The target is a DUF3010 domain-containing protein from Alphaproteobacteria.

Target sequence: MIVCGVDIRSNEATLVLVEAKDDVTVYIKCATKKLALNDDKEANSLNTLKAAIEAFAMKHDVETFIIKARQSSGRMAASGVTFKIEALFQLAGTPVEFVSAPTLSKFAKSNKGGIPTGVAKYQEDAFRAGAWRLAGQ

Starting nanobody: EVQLVESGGGLVQPGGSLRLSCAASGGTISDSAVGWFRQAPGKEREFVAAIVVIVGDTAYADSVKGRFTISADNSKNTAYLQMNSLKPEDTAVYYCAKPNRYSPRDWGQGTLVTVSS

Backbone model:
Amino acid sequence: MIVCGVDIRSNEATLVLVEAKDDVTVYIKCATKKLALNDDKEANSLNTLKAAIEAFAMKHDVETFIIKARQSSGRMAASGVTFKIEALFQLAGTPVEFVSAPTLSKFAKSNKGGIPTGVAKYQEDAFRAGAWRLAGQ
Amino acid sequence: EVQLVESGGGLVQPGGSLRLSCAASGGTISDSAVGWFRQAPGKEREFVAAIVVIVGDTAYADSVKGRFTISADNSKNTAYLQMNSLKPEDTAVYYCAKPNRYSPRDWGQGTLVTVSS
């Protein structure tokens, strides 16, 4: 079972593949580390990102995308571009689940929340989203 | 709903070539990705290639890199898989597909490729 953790910041989605293999959570190295929305005001750019998500999921046999949730309103709301990217994941044909930031913070403190070798700092929340899903479900 | 129909399979000798077609109807492929998958008898279905039709970006399974080429023709609403330097291990039923959010299952009948002396 392969899942992909997703952390959306600015105009980019960071993608980290995580596998449940024999009840062990394994980080899968992948050349594609990010997908970007190049122009959120152009339909062709939106369609290109959606299709890139589709191709990524097909190539890597992604069962589910696990997106780190962000606030949509209030003083701390994420930018509108990030929600356009989120919507494109939701439309791309592979199931999407969400995980809250407090849930990931709690998971990070557990023995299963450790960051394996090869996962960069900017990938940590995406990795933890996938690892949380495989560990607690 | 886009429907995909595979064709072009057949019997070919090792080292031969074959071109598969994935004809779409009920919608366009121009704004999506299209993938090819294959299933040999007694084996799990596996990824072969994908194309992001808008920009022509491609991805391949390691086992077919350099031998297979995926392409698309928007005017014919069709994707293609050019298979060169065929090997007996390429013998399988080949399927084209788009991701389906609610059910990844509605595979077509596929097209049989047999590579044999």
């Amino acid at each position: 079972m392969i899942v992909c953790g997703v952390d959306i910041r600015s105009n980019e989605a960071t993608l980290v593949l995580v596998e449940a293999k024999d009840d062990v959570t394994v980080y899968i190295k992948c050349a594609t580390k990010k997908l970007a929305l190049n122009d959120d005001k152009e339909a062709n750019s939106l369609n290109t990102l959606k299709a890139a998500i589709e191709a990524f999921a097909m190539k890597h046999d992604v069962e589910t995308f696990i997106i780190k949730a962000r606030q949509s309103s209030g003083r701390m709301a994420a930018s509108g571009v990030t929600f356009k990217i989120e919507a494109l994941f939701q439309l791309a044909g592979t199931p999407v689940e969400f995980v809250s930031a407090p849930t990931l913070s709690k998971f990070a403190k557990s023995n299963k929340g450790g960051i394996p070798t090869g996962v960069a700092k900017y990938q940590e929340d995406a990795f933890r989203a996938g690892a949380w899903r495989l560990a607690g479900q | 709903e886009v429907q995909l129909v595979e064709s072009g399979g057949g019997l070919v000798q090792p080292g031969g070539s074959l071109r598969l077609s994935c004809a779409a109807s009920g919608g366009t492929i121009s704004d999506s990705a299209v993938g090819w998958f294959r299933q040999a008898p007694g084996k799990e279905r596996e990824f072969v290639a994908a194309i992001v039709v808008i920009v022509g970006d491609t991805a391949y399974a390691d086992s077919v890199k350099g031998r297979f080429t995926i392409s698309a023709d928007n005017s014919k609403n069709t994707a293609y898989l050019q298979m060169n330097s065929l090997k007996p291990e390429d013998t399988a039923v080949y399927y084209c597909a788009k991701p389906n959010r609610y059910s990844p299952r509605d595979w077509g009948q596929g097209t049989l490729v047999t590579v044999s002396s």

All structures and outcomes were computed rather than measured, with each effect judged by comparing predicted interfaces.

## Round 1: D31E, S32A, V52T

In the binder's CDR1, D31 grazed target N47, K50 and A51, and S32 grazed A51 and E54. CDR2's V52 rested on target A51. With D31E, S32A and V52T, predicted affinity fell sharply, and the starting design remained the reference. No reliable pose emerged, though threonine's hydroxyl may have been a poor match for the target's alanine.

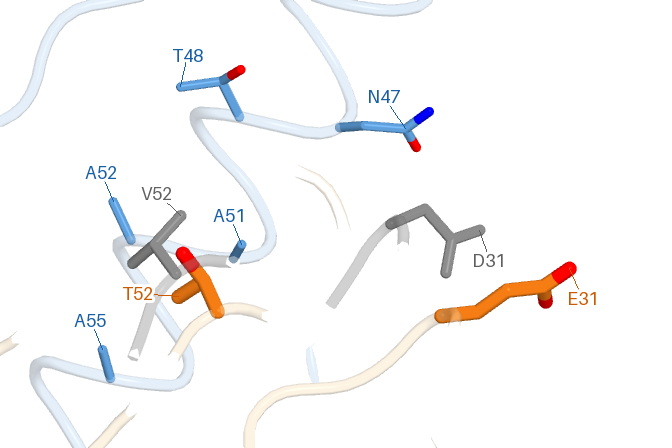
V52T and D31E near target N47, A51 and A55, with old side chains gray, new ones orange and target residues blue. Each close-up shows one of several predicted models, with close polar atoms joined by dashes; the description keeps to bonds found in a majority of the models.

## Round 2: V52L, N100F

V52L lengthened the side chain on target A51, while N100F put a ring in CDR3 where asparagine had skimmed target G93. The pair was predicted to be severely damaging. The complex could not be modelled confidently, so crowding by either side chain was only a possibility.

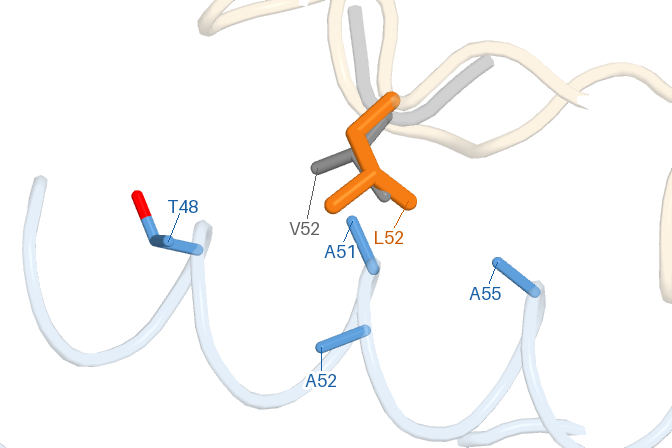
V52L beside target T48, A51, A52 and A55.

## Round 3: I54K, P99Y, R101S

I54K replaced a contact with target N47, and P99Y a proline lying against target E54, M58 and G93. R101S removed an arginine hydrogen-bonded to the target backbone at Q90 and G93. Predicted affinity fell steeply, leaving no trustworthy pose. Disturbing CDR2 and CDR3 contacts together may have cost too much support.

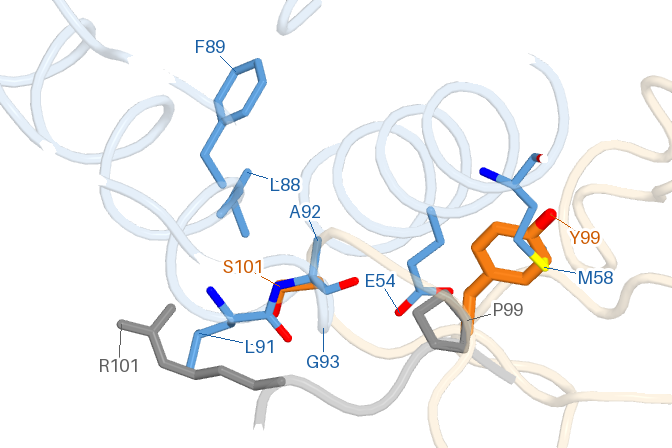
R101S and P99Y laid onto the reference pose, near target E54, M58, L91 and G93.

## Round 4: D31N, R105Y

D31N neutralized the aspartate grazing target N47, K50 and A51, and R105Y replaced a CDR3 arginine with no lasting contact. The pair was predicted to be advantageous and was carried into the reference.

N31 settled against target N47 and Y105 against target M58. Binder A50 and V52 gained packing with target A55 and A52, respectively, while binder R101 loosened from target G93. Aromatic rings pair well with methionine, and a neutral amide is easier to bury than a carboxylate, so either replacement could have helped.

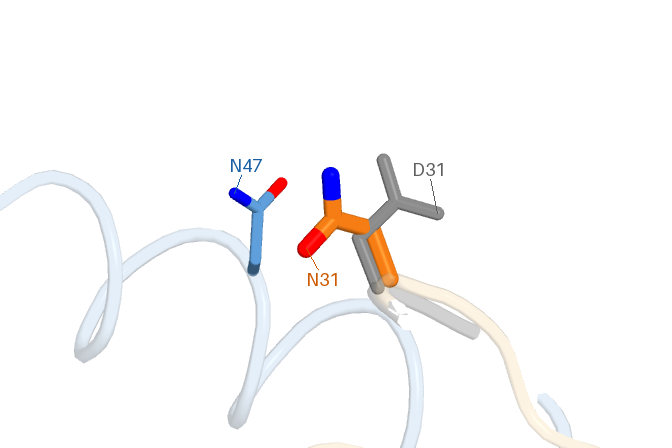
D31N beside target N47.

## Round 5: G35N, P99S

G35N added a side chain where glycine had brushed target M58, and P99S replaced the proline against target E54 and M58. Predicted affinity fell far below that of the new reference. No pose was dependable, but polar groups might have been unwelcome beside the hydrophobic methionine.

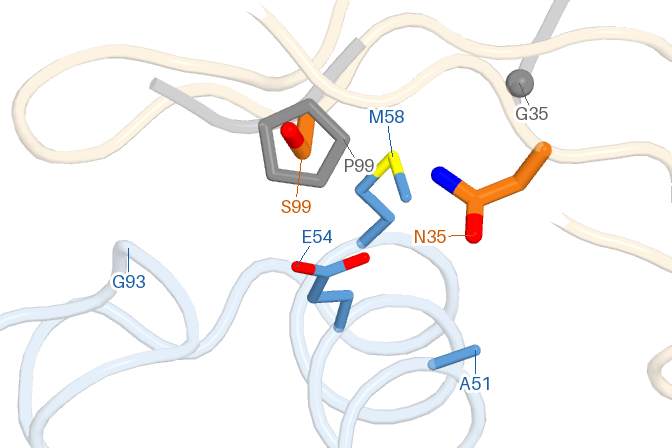
P99S and G35N near target E54, M58 and G93.

## Round 6: A50F, N100T, Y105F

A50F enlarged the alanine on target A55, N100T altered a faint contact with target G93, and Y105F took the hydroxyl off the ring on target M58. The set was predicted to be strongly damaging.

F50 reached target A55 and K59, T100 skimmed target A92 and G93, and F105 stayed on M58. Binder V52 lost its packing with target A52, suggesting that F50's bulk shifted CDR2, although the contacts did not explain so large a loss.

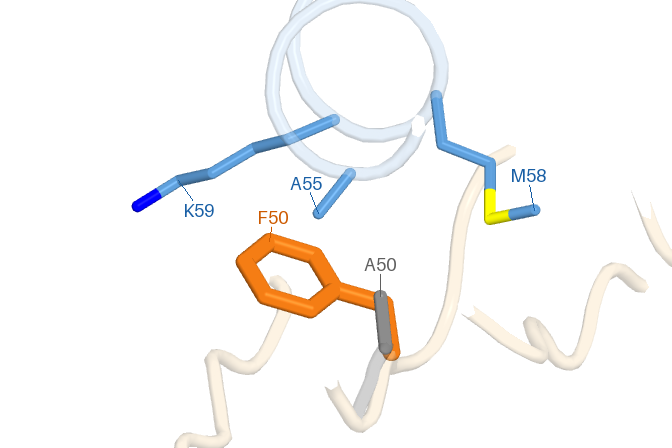
A50F beside target A55, M58 and K59.

## Round 7: S30R, R101L, P104K

S30R replaced a serine with no stable partner. R101L and P104K changed CDR3 residues that lightly touched target G93, with R101 also grazing target L91. Predicted affinity rose, and all three entered the reference.

R30 hydrogen-bonded to target N44, L101 lay against target L91, and K104 bonded to the backbone of target V62. Binder N31 also gained a backbone hydrogen bond to target K50. Long hydrogen-bond donors and leucine-to-leucine packing plausibly extended the interface, though their contributions were not separated.

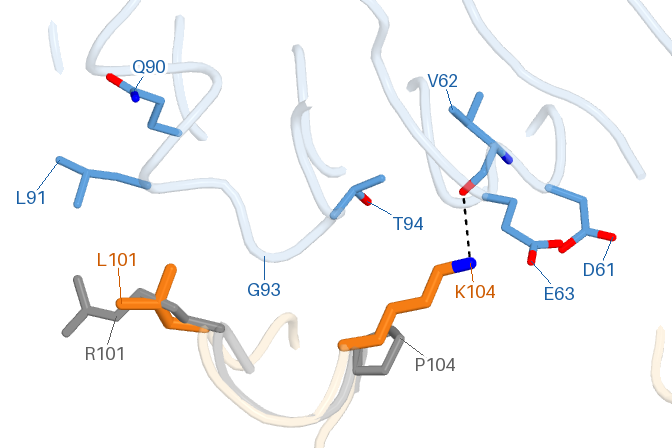
R101L and P104K near target V62, L91 and G93.

## Round 8: R30Y, G35L, K98V

R30Y replaced the arginine bonded to target N44, while G35L and K98V changed residues at the fringe of target M58. A large fall in predicted affinity followed, without a credible pose. As in round 5, a side chain at binder position 35 may have lacked room.

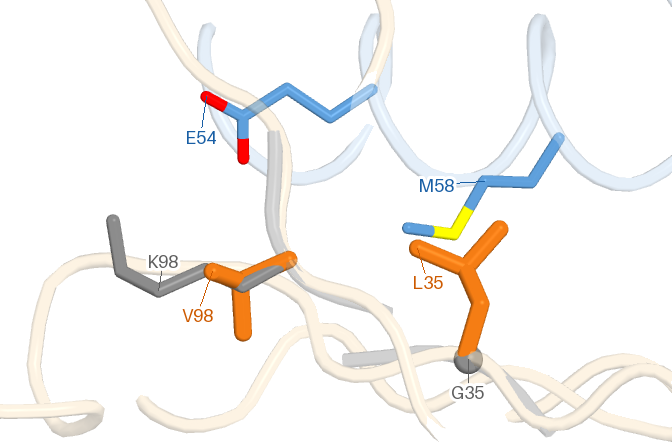
G35L and K98V laid onto the reference pose, near target E54 and M58.

## Round 9: A33L, K104G

Binder A33 sat against target E54 and A55, with a backbone hydrogen bond to E54, and K104 bonded to target V62. A33L with K104G was predicted to be highly damaging. The binder's placement was uncertain; leucine may have been too large for the alanine's close approach, and glycine could have loosened CDR3.

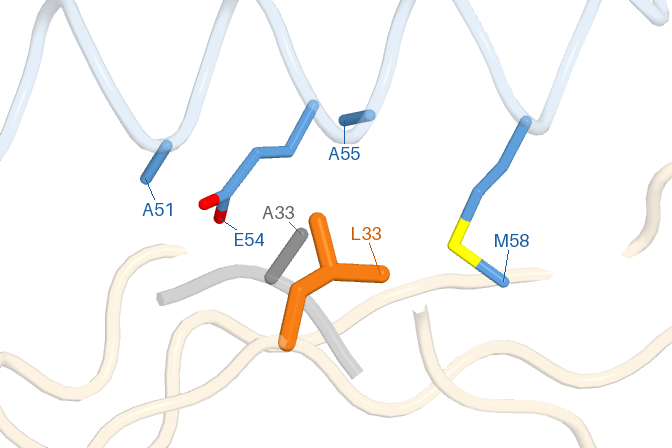
A33L beside target A51, E54, A55 and M58.

## Round 10: A33V, V52W, P99G

A33V added bulk against target E54 and A55, as V52W did against target A51. P99G removed the ring on target E54 and M58. Predicted affinity again fell heavily, and no convincing complex formed. Crowding along the target helix was a reasonable but unconfirmed explanation.

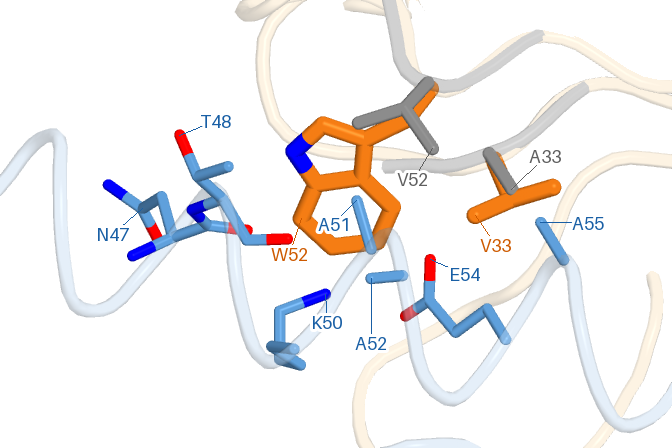
V52W and A33V laid onto the reference pose, near target A51, E54 and A55.

## Round 11: A33K, Y105P

A33K put a long, charged residue at the contact with target E54 and A55, and Y105P replaced the tyrosine on target M58. This was predicted to be very damaging, with no reliable pose. Lysine may not have fitted despite the nearby glutamate, while proline sacrificed the aromatic surface and could have distorted CDR3.

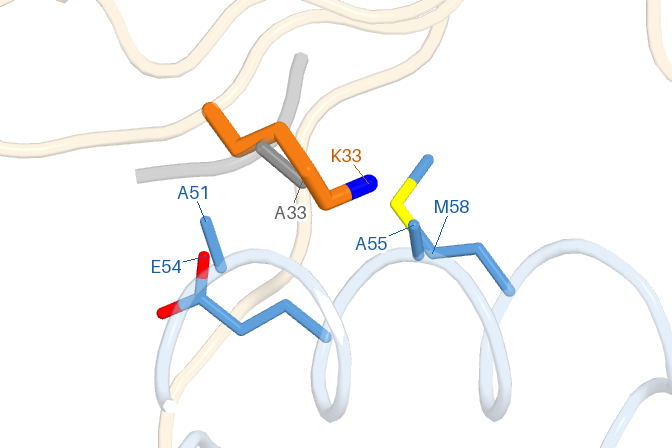
A33K near target E54, A55 and M58.

## Round 12: V52I, P99G

V52I slightly enlarged the valine on target A51, and P99G removed the proline against target E54 and M58. The pair was predicted to be tolerated, and the reference stayed as it was.

I52 spread across target A51, A52 and A55, while G99 kept only faint contact. Binder A33 gained packing with target M58 and Y105 hydrogen-bonded to its backbone, but binder A50 lost its packing with A55. Gains and losses may have cancelled. The proline was dispensable here, which pointed toward A33V or V52W as the trouble in round 10.

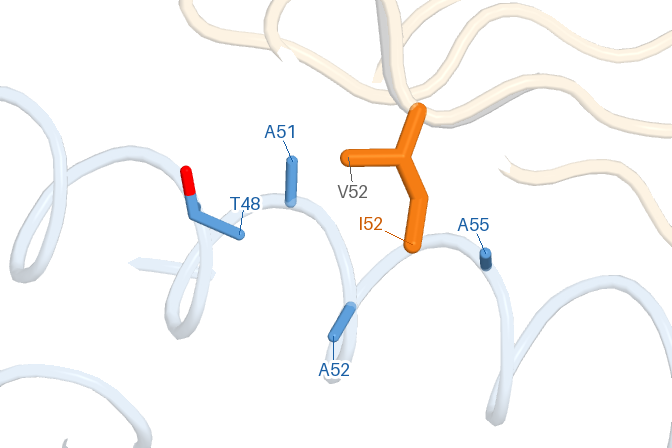
V52I beside target A51, A52 and A55.

## Round 13: V52A, L101H

V52A trimmed the side chain on target A51, and L101H made the partner of target L91 more polar. Predicted affinity fell markedly. The new alanine still touched A51 and H101 hydrogen-bonded to L91's backbone, but binder R30 lost its bond to target N44. Reduced hydrophobic burial at either position probably contributed.

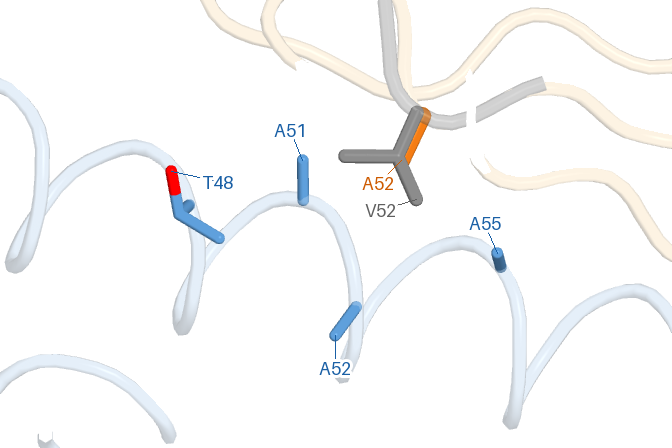
V52A near target T48, A51, A52 and A55.

## Round 14: N100S, K104R

N100S shortened the residue skimming target G93, and K104R replaced the lysine bonded to target V62's backbone. Predicted affinity held roughly steady, and neither was kept. S100 still grazed G93, while R104 traded the hydrogen bond for packing against target P95, apparently an even exchange.

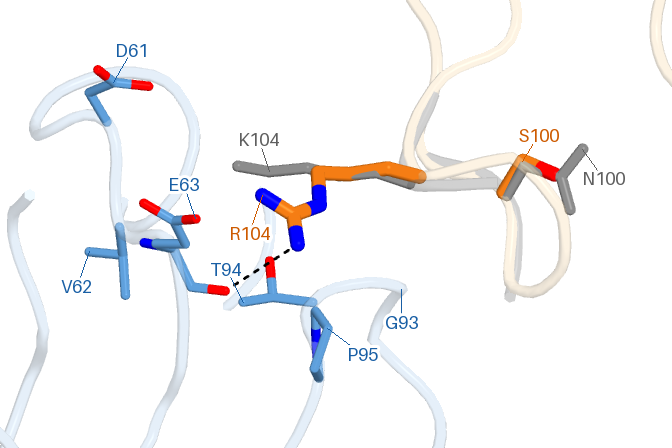
K104R and N100S near target V62, G93 and P95.

## Round 15: V55I, N100S, S103R

V55I enlarged the residue on target T48, N100S returned beside target G93, and S103R replaced a serine with no lasting contact. The set was predicted to be tolerated but was not carried forward. I55 stayed on T48, S100 remained marginal and R103 found no steady partner, which probably explained the lack of change.

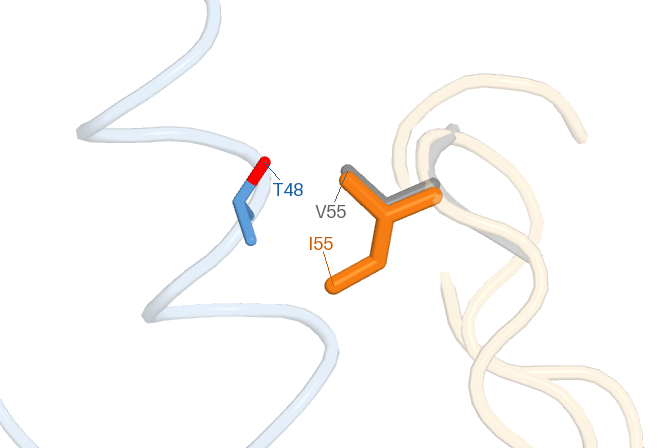
V55I beside target T48.

## Round 16: V52F, L101Y

V52F and L101Y put rings in place of the aliphatic side chains on target A51 and L91. Together they were predicted to be severely damaging.

F52 covered target A51, A52 and A55, but Y101 left L91 and only brushed target G93. Binder S32 gained a hydrogen bond to target E54, and K104 formed salt bridges with target D61 and E63. However, binder R30 and N31 lost their hydrogen bonds to target N44 and K50, and binder A50 its packing with A55. The rings may have shifted the binder into a poorer fit that the new contacts could not offset.

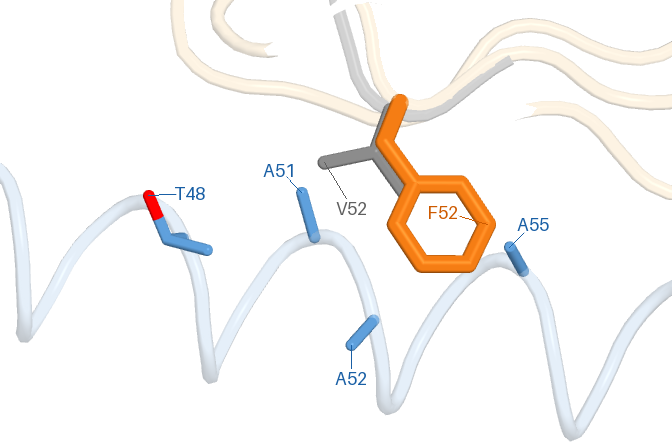
V52F beside target T48, A51, A52 and A55.

## The resulting design

The best design was the reference from round 7, carrying S30R, D31N, R101L, P104K and R105Y. Its interface was confidently modelled, and its predicted affinity was far above that of the start.

Final sequence: EVQLVESGGGLVQPGGSLRLSCAASGGTIRNSAVGWFRQAPGKEREFVAAIVVIVGDTAYADSVKGRFTISADNSKNTAYLQMNSLKPEDTAVYYCAKPNLYSKYDWGQGTLVTVSS

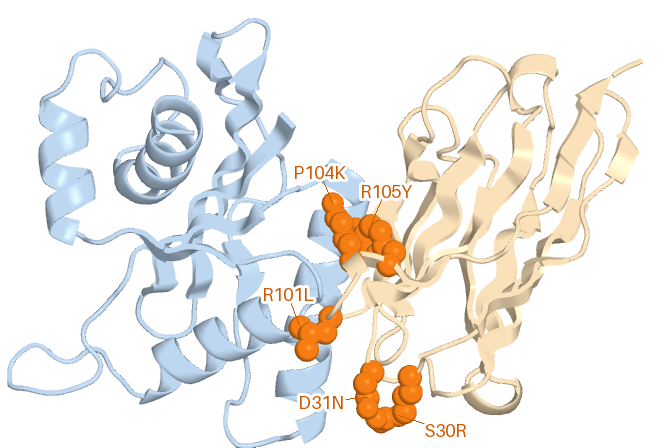
The final complex, with the target pale blue, the binder pale orange and side chains that differ from the start as orange spheres.

The predictions favored a close, largely hydrophobic fit along the target helix from N44 to K59. Small binder residues A33 and A50 met target A55, while V52, I54 and V55 covered target A51, N47 and T48. Binder F37, F47, P99 and Y105 gathered around target M58. Beyond this core, the favored combination had arginine at binder position 30, a neutral amide at 31, leucine at 101 against target L91, and lysine or arginine at 104. Isoleucine at 52 or 55, glycine at 99, serine at 100 and arginine at 103 were tolerated in the combinations tried.

The predictions argued against enlarging binder A33, G35 or A50, straying from valine or isoleucine at 52, and placing polar rings at 101. Every round combined replacements, so these cautions remain inferences, best supported at positions 33 and 52.